# Designing a minibinder against the ribosome association toxin RatA

The target is ribosome association toxin RatA from a Gammaproteobacteria bacterium.

Target sequence: MRKIFKIFIIYIFLSSNTYADTFIFHEKNNDGTRFFDIKFLFESKHNVRQNFDLLTDFLKIQRFNPSVYETEIIGRDGPERVVLKTTFRNCIHFFCREMIMYESILSYCIDDKLHCVINAEVLPNQESPVYSGKTSWVIKASNKDGSKISYKSDFVADIFLPPVFGESIFKKTINRNLEHLENSLNNFNFF

Starting binder sequence: MSKLLYARHYFSFNGFLYLVTLEQDEDDPDKFTAILEDEDDEEEFNITKEEFEEVLEFLKKINQ

Computed backbone of the complex, before any changes:
């Protein structure tokens, strides 16, 4: 009963008069794994081509995501698809862990680069704590010189969060990372 | 600060500093509270005895 009441309240606030362009959902599964669902929408003063070029510069994505320690392109499958190895570093106090994720990433533009898409799918392996996941970037022209960026990601992972307050810390960390991403893209100097 | 302060520890998570305070209710010894603070806000959690012990164990582990 209390779960149903909480779900109802959350739905009302999320569906009515949302004060943020951000949606973050997390749930701990019965087997100990965690499901995450993240959506983020923002405006950029840079055009679609500029943002696509920044977001597909896969060897430098740590400039936009502070959790990324390093990346490596380990394969290609056609002209628009790469396989990316990403190493994340996450620390709780003095204890740090590196986590490796492999993704197949398809990146393309249509309408003379007025509409670009970046779709990533996790390639699971035994050494990765991320079991499954999909990420989508959609970059569209929004006004004369700018663009609108839609980010969506959902995944299942076996990651540690502190007990009791782990969801709160996770949501705060994601919000800070998304603000960093937005600011880094918008403040990027092409000259 | 509560008179029944059980534990209070700082910890960092990916470069951000947090303060966790654990309290036991003066009037109800089966009622426990965890308080999470950062630079900007404070969040209070009413927790079970099992959750209280889990947080205690977490705090002990990170202070080793």
């Amino acid at each position: 009963m209390r779960k149903i009441f909480k779900i109802f309240i959350i739905y009302i606030f999320l569906s009515s008069n949302t004060y943020a362009d951000t949606f973050i959902f997390h749930e701990k599964n019965n087997d100990g794994t965690r499901f995450f669902d993240i959506k983020f929408l923002f405006e950029s003063k840079h055009n679609v081509r500029q943002n696509f070029d920044l977001l597909t510069d896969f060897l430098k994505i740590q400039r936009f995501n502070p959790s990324v320690y390093e990346t490596e392109i380990i394969g290609r499958d056609g002209p628009e698809r790469v396989v990316l190895k990403t190493t994340f570093r996450n620390c709780i106090h003095f204890f740090c862990r590196e986590m490796i994720m492999y993704e197949s990433i398809l990146s393309y533009c249509i309408d003379d680069k007025l509409h670009c898409v970046i779709n990533a799918e996790v390639l699971p392996n035994q050494e990765s704590p991320v079991y499954s996941g999909k990420t989508s970037w959609v970059i569209k022209a929004s006004n004369k010189d700018g663009s609108k960026i839609s980010y969506k990601s959902d995944f299942v992972a076996d990651i540690f969060l502190p007990p009791v307050f782990g969801e709160s810390i996770f949501k705060k960390t994601i919000n800070r990372n998304l603000e960093h991403l937005e600011n880094s893209l918008n403040n990027f100097n092409f000259f | 600060m509560s008179k029944l302060l059980y534990a209070r520890h700082y910890f960092s998570f990916n470069g951000f500093l947090y303060l966790v305070t654990l309290e036991q209710d003066e009037d109800d010894p089966d009622k426990f509270t965890a308080i999470l603070e950062d630079e900007d806000d404070e969040e209070e959690f009413n927790i079970t005895k099992e959750e209280f012990e889990e947080v205690l164990e977490f705090l002990k582990k990170i202070n080793q």

All structures and binding effects here are computed rather than measured, and may be mistaken.

## 1. Y18L/D38A/F58V

Problem: How does the starting binder, our initial baseline, respond to Y18L/D38A/F58V?

Solution: The variant ranks far lower, with no reliable binding pose. In the baseline, binder Tyr18 hydrogen-bonds to target Arg176, Asp38 forms salt bridges with Lys172 and Arg176, and Phe58 rests against a hydrophobic patch including Ile92, Phe160 and Phe165. Losing both polar anchors and aromatic bulk probably explains the result, though their shares are unknown.

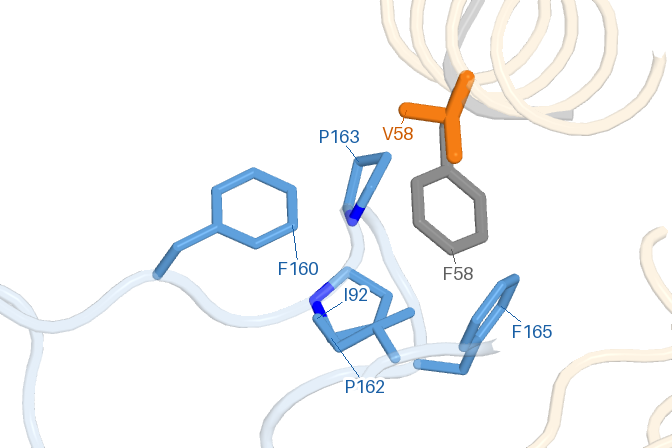
F58V on the earlier pose, with the old side chain gray, the new orange, and target Ile92, Phe160, Pro162, Pro163 and Phe165 blue. Here and below, any dashes link polar atoms that lie close in one sampled model; the text follows the consensus of the predictions, so the two can differ.

## 2. F13T

Problem: What does F13T do in the binder's first strand?

Solution: Predicted affinity is lower. Phe13 contacts target Ile92 and Ile169; threonine keeps Ile92 and hydrogen-bonds to the Cys91 backbone, but gives up Ile169. Binder Ser12 also loses a hydrogen bond to target His93. A polar group seems ill suited to these hydrophobic surroundings.

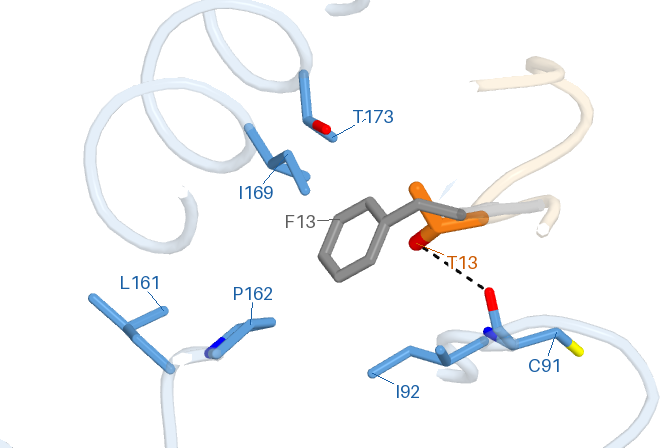
F13T with target Cys91, Ile92 and Ile169.

## 3. F13P

Problem: How does proline fare at the same position, in F13P?

Solution: It is predicted to be very damaging. The binder shifts, Pro13 only grazes target Asn90 and Ile159, and binder Ser12 loses its hydrogen bonds to His93. Proline lacks a backbone NH and restricts the chain, which likely disrupts this strand's pairing with the target.

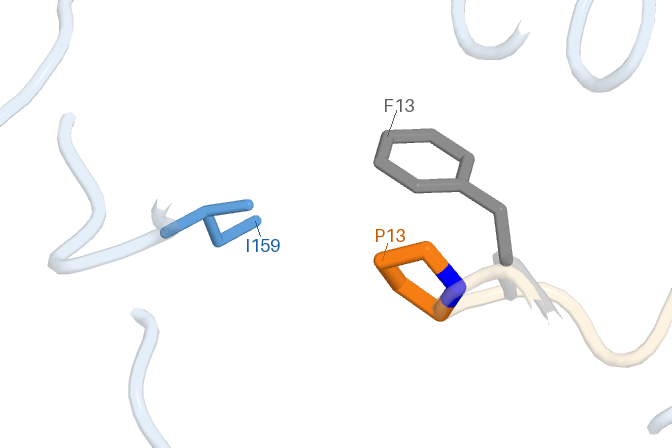
F13P near target Ile159, with the old binder overlaid.

## 4. N14L/L36F/V55A

Problem: What follows from N14L/L36F/V55A, spanning a loop, the third strand and the helix?

Solution: The variant ranks far lower and docks differently. Binder Asn14 hydrogen-bonds to target Asn90 and Cys91, whereas Leu14 lies against Phe155 and Ile159. Phe36 keeps leucine's partners, but Ala55 loses target Pro163 and Val164. Both the missing polar anchor and the thinner packing may contribute.

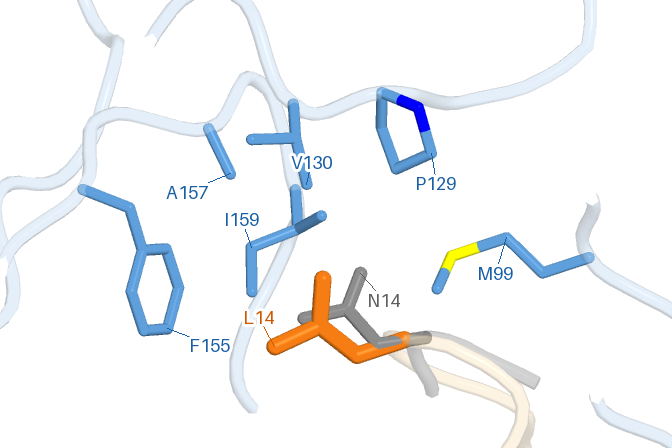
N14L near target Phe155 and Ile159, with the old binder overlaid.

## 5. S12T/N14D/K61F

Problem: How does S12T/N14D/K61F compare with the baseline?

Solution: It ranks higher and becomes the baseline. Binder Thr12 and Asp14 preserve the hydrogen bonds to target His93, Asn90 and Cys91. On the helix, Phe61 packs against target Phe95, which lysine only brushes. That aromatic contact is a plausible cause, but no substitution is tested alone.

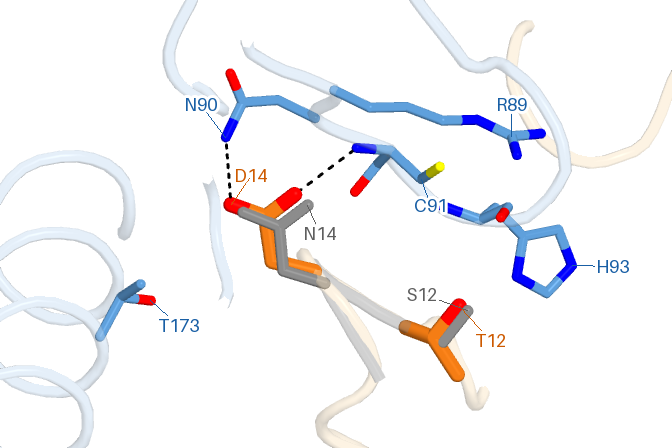
S12T and N14D with target Asn90, Cys91 and His93.

## 6. A34I/I35M/E51I

Problem: What is the effect of A34I/I35M/E51I, in the third strand and helix?

Solution: The predicted effect is strongly negative. Binder Ala34 touches target Phe165, while the larger Ile34 meets Val164 instead. Met35 loses isoleucine's faint contact with Phe165, and Ile51 stays against Val164 as glutamate does. Crowding at position 34 is possible, but the contacts leave the cause unsettled.

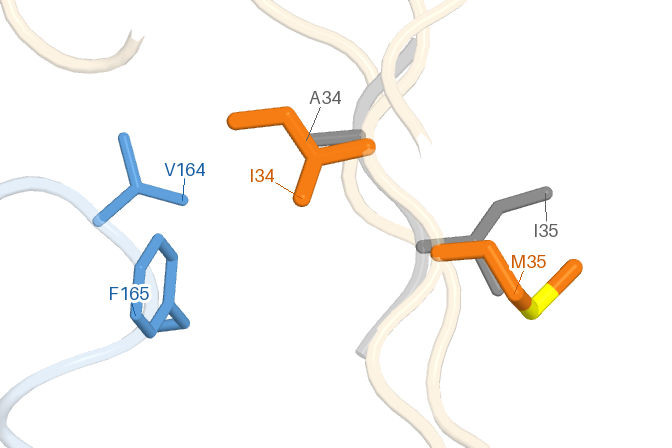
A34I and I35M with target Val164 and Phe165.

## 7. T21S

Problem: Does T21S, in the second strand, change the ranking?

Solution: The ranking is essentially unchanged, and the baseline stays. Neither threonine nor serine makes lasting contact with the target here, so removing a methyl group presumably matters little.

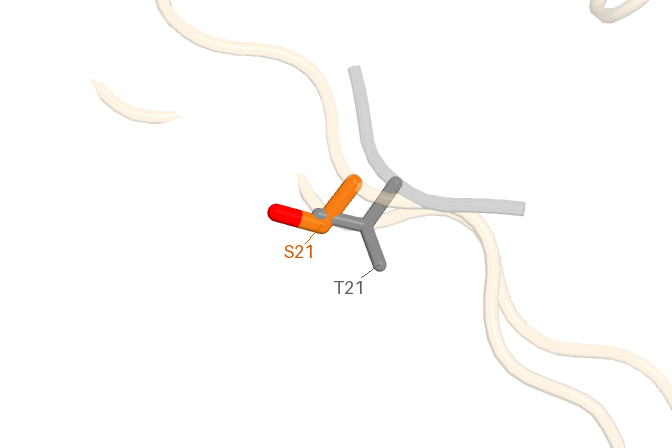
T21S on the binder.

## 8. L36M

Problem: What happens with L36M in the third strand?

Solution: It is predicted to be tolerated, without displacing the baseline. Methionine covers target Phe165 and Ile169 just as leucine does, suggesting that either medium-sized hydrophobic side chain serves.

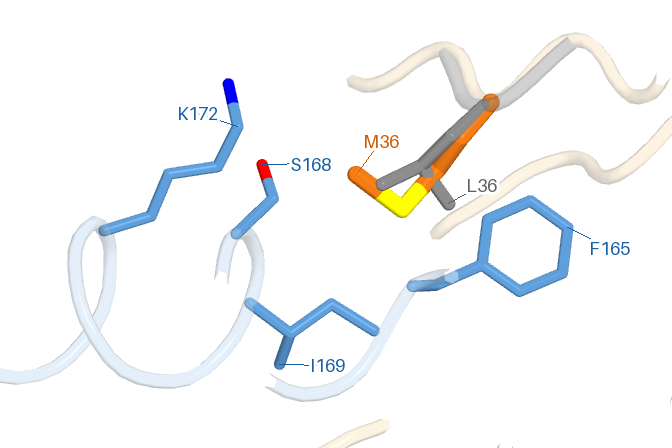
L36M with target Phe165 and Ile169, with the old binder overlaid.

## 9. F13V

Problem: How does F13V affect the current baseline?

Solution: It is predicted to be advantageous and is carried forward. Valine keeps target Ile169 while giving up phenylalanine's contacts with Ile92 and Pro162, so added contact cannot explain the gain. Valine may simply fit better: it favors strands, lacks threonine's hydroxyl and retains the backbone NH that proline removes. Those alternatives were tested on the earlier baseline, however.

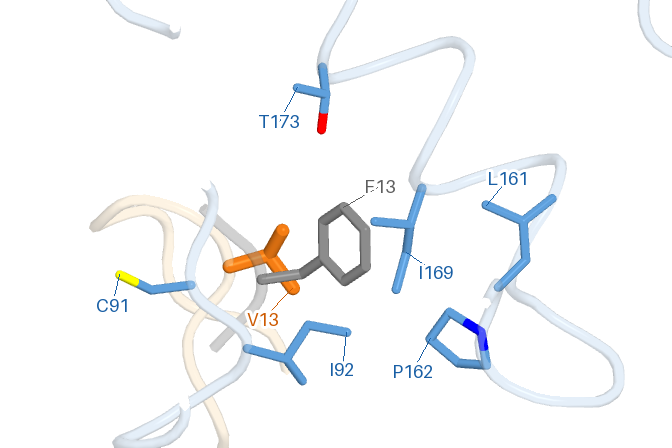
F13V with target Ile92, Pro162 and Ile169.

## 10. F16M/E51L/F61Y

Problem: Where does F16M/E51L/F61Y, in the second strand and helix, rank?

Solution: It ranks lower. The new side chains keep their respective target partners, Arg176, Val164 and Phe95. Elsewhere, binder Tyr18 and Asp38 lose their hydrogen bond and salt bridge to Arg176, which bonds to the Asp14 backbone instead. This rearrangement may be the cost, though no single substitution can be blamed.

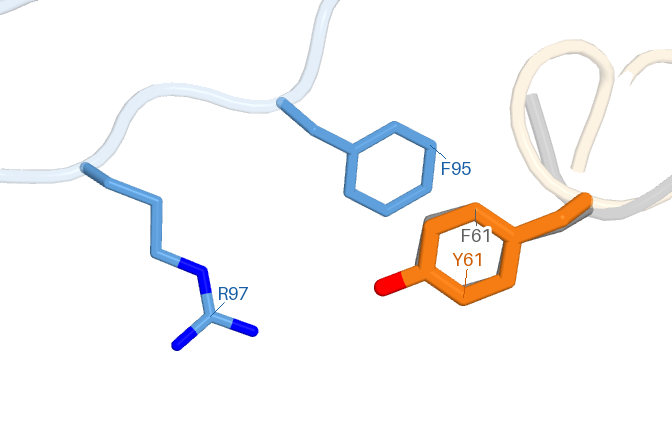
F61Y with target Phe95 and Arg97.

## 11. D14E

Problem: What does lengthening the binder's loop side chain with D14E do?

Solution: Predicted affinity is about the same, so Asp14 stays. Glutamate keeps the hydrogen bonds to target Asn90 and Cys91 and also touches Thr173. Maintaining those bonds seems to matter more than side-chain length.

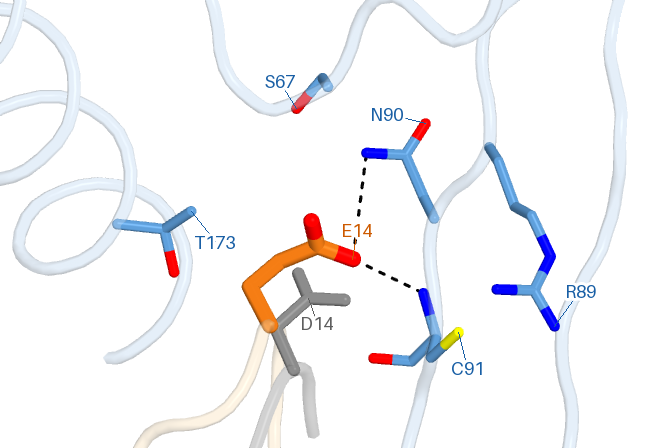
D14E with target Asn90, Cys91 and Thr173.

## 12. F16V/E51Q/F61M

Problem: How does the binder take F16V/E51Q/F61M?

Solution: The predicted effect is neutral, and the baseline stands. Binder Val16 still lies against target Arg176 and Gln51 against Val164, while Met61 exchanges Phe95 for Phe160. Aromatic rings appear dispensable at 16 and 61, unless opposing effects cancel.

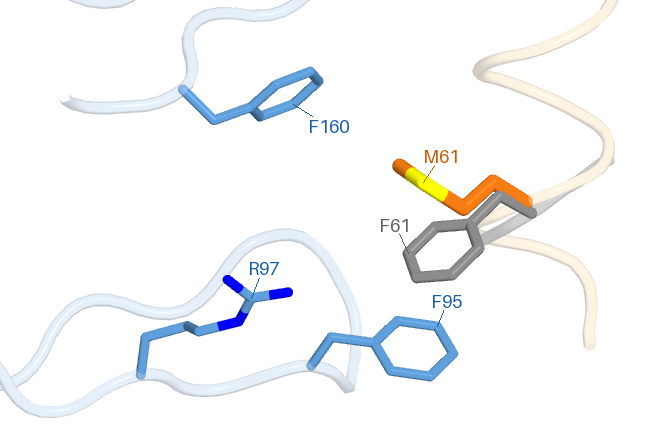
F61M with target Phe95, Arg97 and Phe160.

## 13. F11Y/I47F/E51R

Problem: What comes of F11Y/I47F/E51R, in the first strand, fourth strand and helix?

Solution: This variant is expected to be a much weaker binder. Tyr11 keeps phenylalanine's contacts with target His93, Phe165 and Ile169, and Phe47 stays on Val164, but Arg51 only skims that residue. Binder Leu36 and Val55 lose target Phe165, and Ile62 loses His93, despite a new salt bridge from Glu43 to target Lys172. The larger side chains may pry the hydrophobic interface apart.

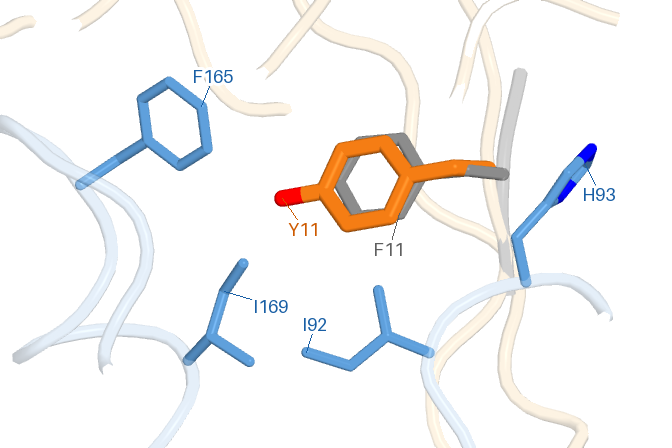
F11Y with target Ile92, His93, Phe165 and Ile169.

## 14. Y18F/E51L/F61L

Problem: How does Y18F/E51L/F61L compare with the baseline?

Solution: Predicted affinity is much lower. Binder Phe18 still contacts target Ile169 and Lys172 but lacks the hydroxyl that bonds to Arg176. Leu51 keeps Val164, Leu61 hardly reaches Phe95, and binder Ile62 loses His93. The missing Arg176 bond echoes variant 10, although both variants also carry E51L, so the cause remains uncertain.

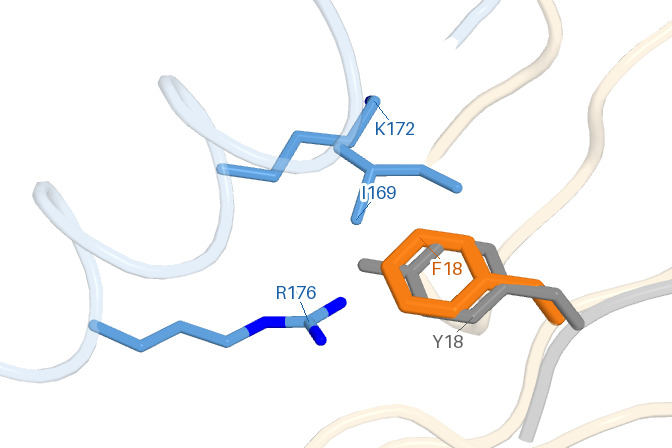
Y18F with target Ile169, Lys172 and Arg176.

## 15. Y10S/D14L/F45L

Problem: What results from Y10S/D14L/F45L, in the first strand, its adjoining loop and the fourth strand?

Solution: The variant ranks far lower, and its pose shifts. Binder Leu14 leaves target Asn90 and Cys91 for a hydrophobic pocket including Phe155 and Ile159, while Thr12 loses its hydrogen bonds to His93. Ser10 grazes target Arg97 rather than His93, and Leu45 keeps Phe165 but loses Val164. As in variant 4, leucine at 14 may pull the binder out of register, though it is never tested alone.

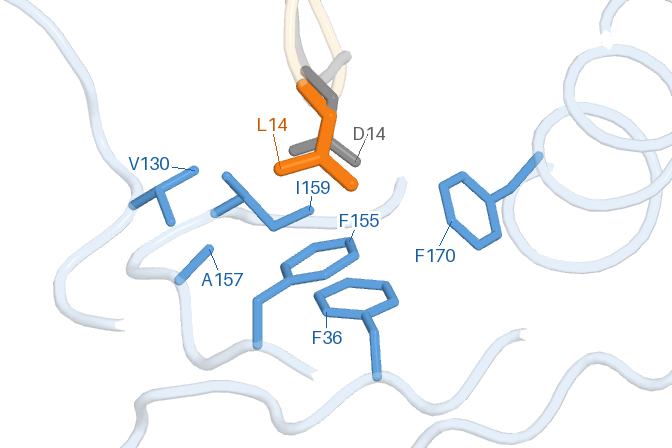
D14L near target Phe36, Phe155, Ile159 and Phe170, with the old binder overlaid.

## What RatA wants from a binder

The best design is variant 9, which carries S12T/F13V/N14D/K61F and ranks higher than the start, with a confidently predicted interface.

Final binder sequence: MSKLLYARHYFTVDGFLYLVTLEQDEDDPDKFTAILEDEDDEEEFNITKEEFEEVLEFLKFINQ

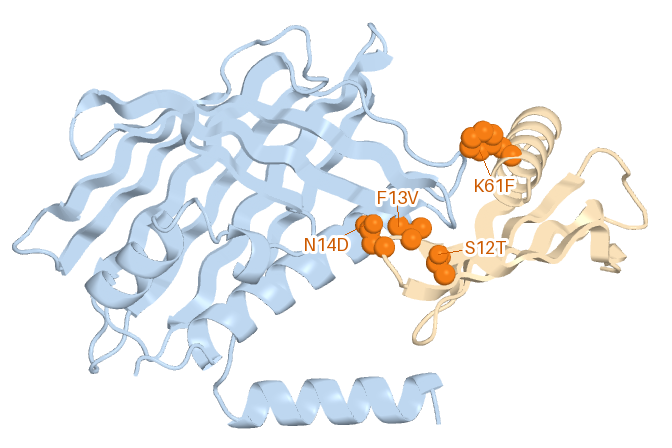
The final complex, with the target pale blue, the binder pale orange and side chains that differ from the start as orange spheres.

The predictions favor a binder whose residues 12 and 14 pair through their backbones with target His93 and Cys91. Position 13 does best with compact, hydrophobic valine, and position 14 suits asparagine, aspartate or glutamate, which can hydrogen-bond to Asn90.

They also favor hydrophobic cover for target Pro163, Val164, Phe165 and Ile169, supplied by binder Phe11, Val20, Leu36 (or methionine), Phe45, Ile47, Val55 and Phe58, with Phe61 reaching Phe95. Beside this patch, binder Tyr18, Asp38 and Asp41 provide the hydroxyl and negative charges that meet target Lys172 and Arg176.

The predictions disfavor proline or threonine at 13. Less certainly, since the evidence comes from combined substitutions, they argue against leucine at 14, removing the polar partners of Arg176, hydrophobic or positive residues at 51, and either enlarging or shrinking the side chains around Val164 and Phe165.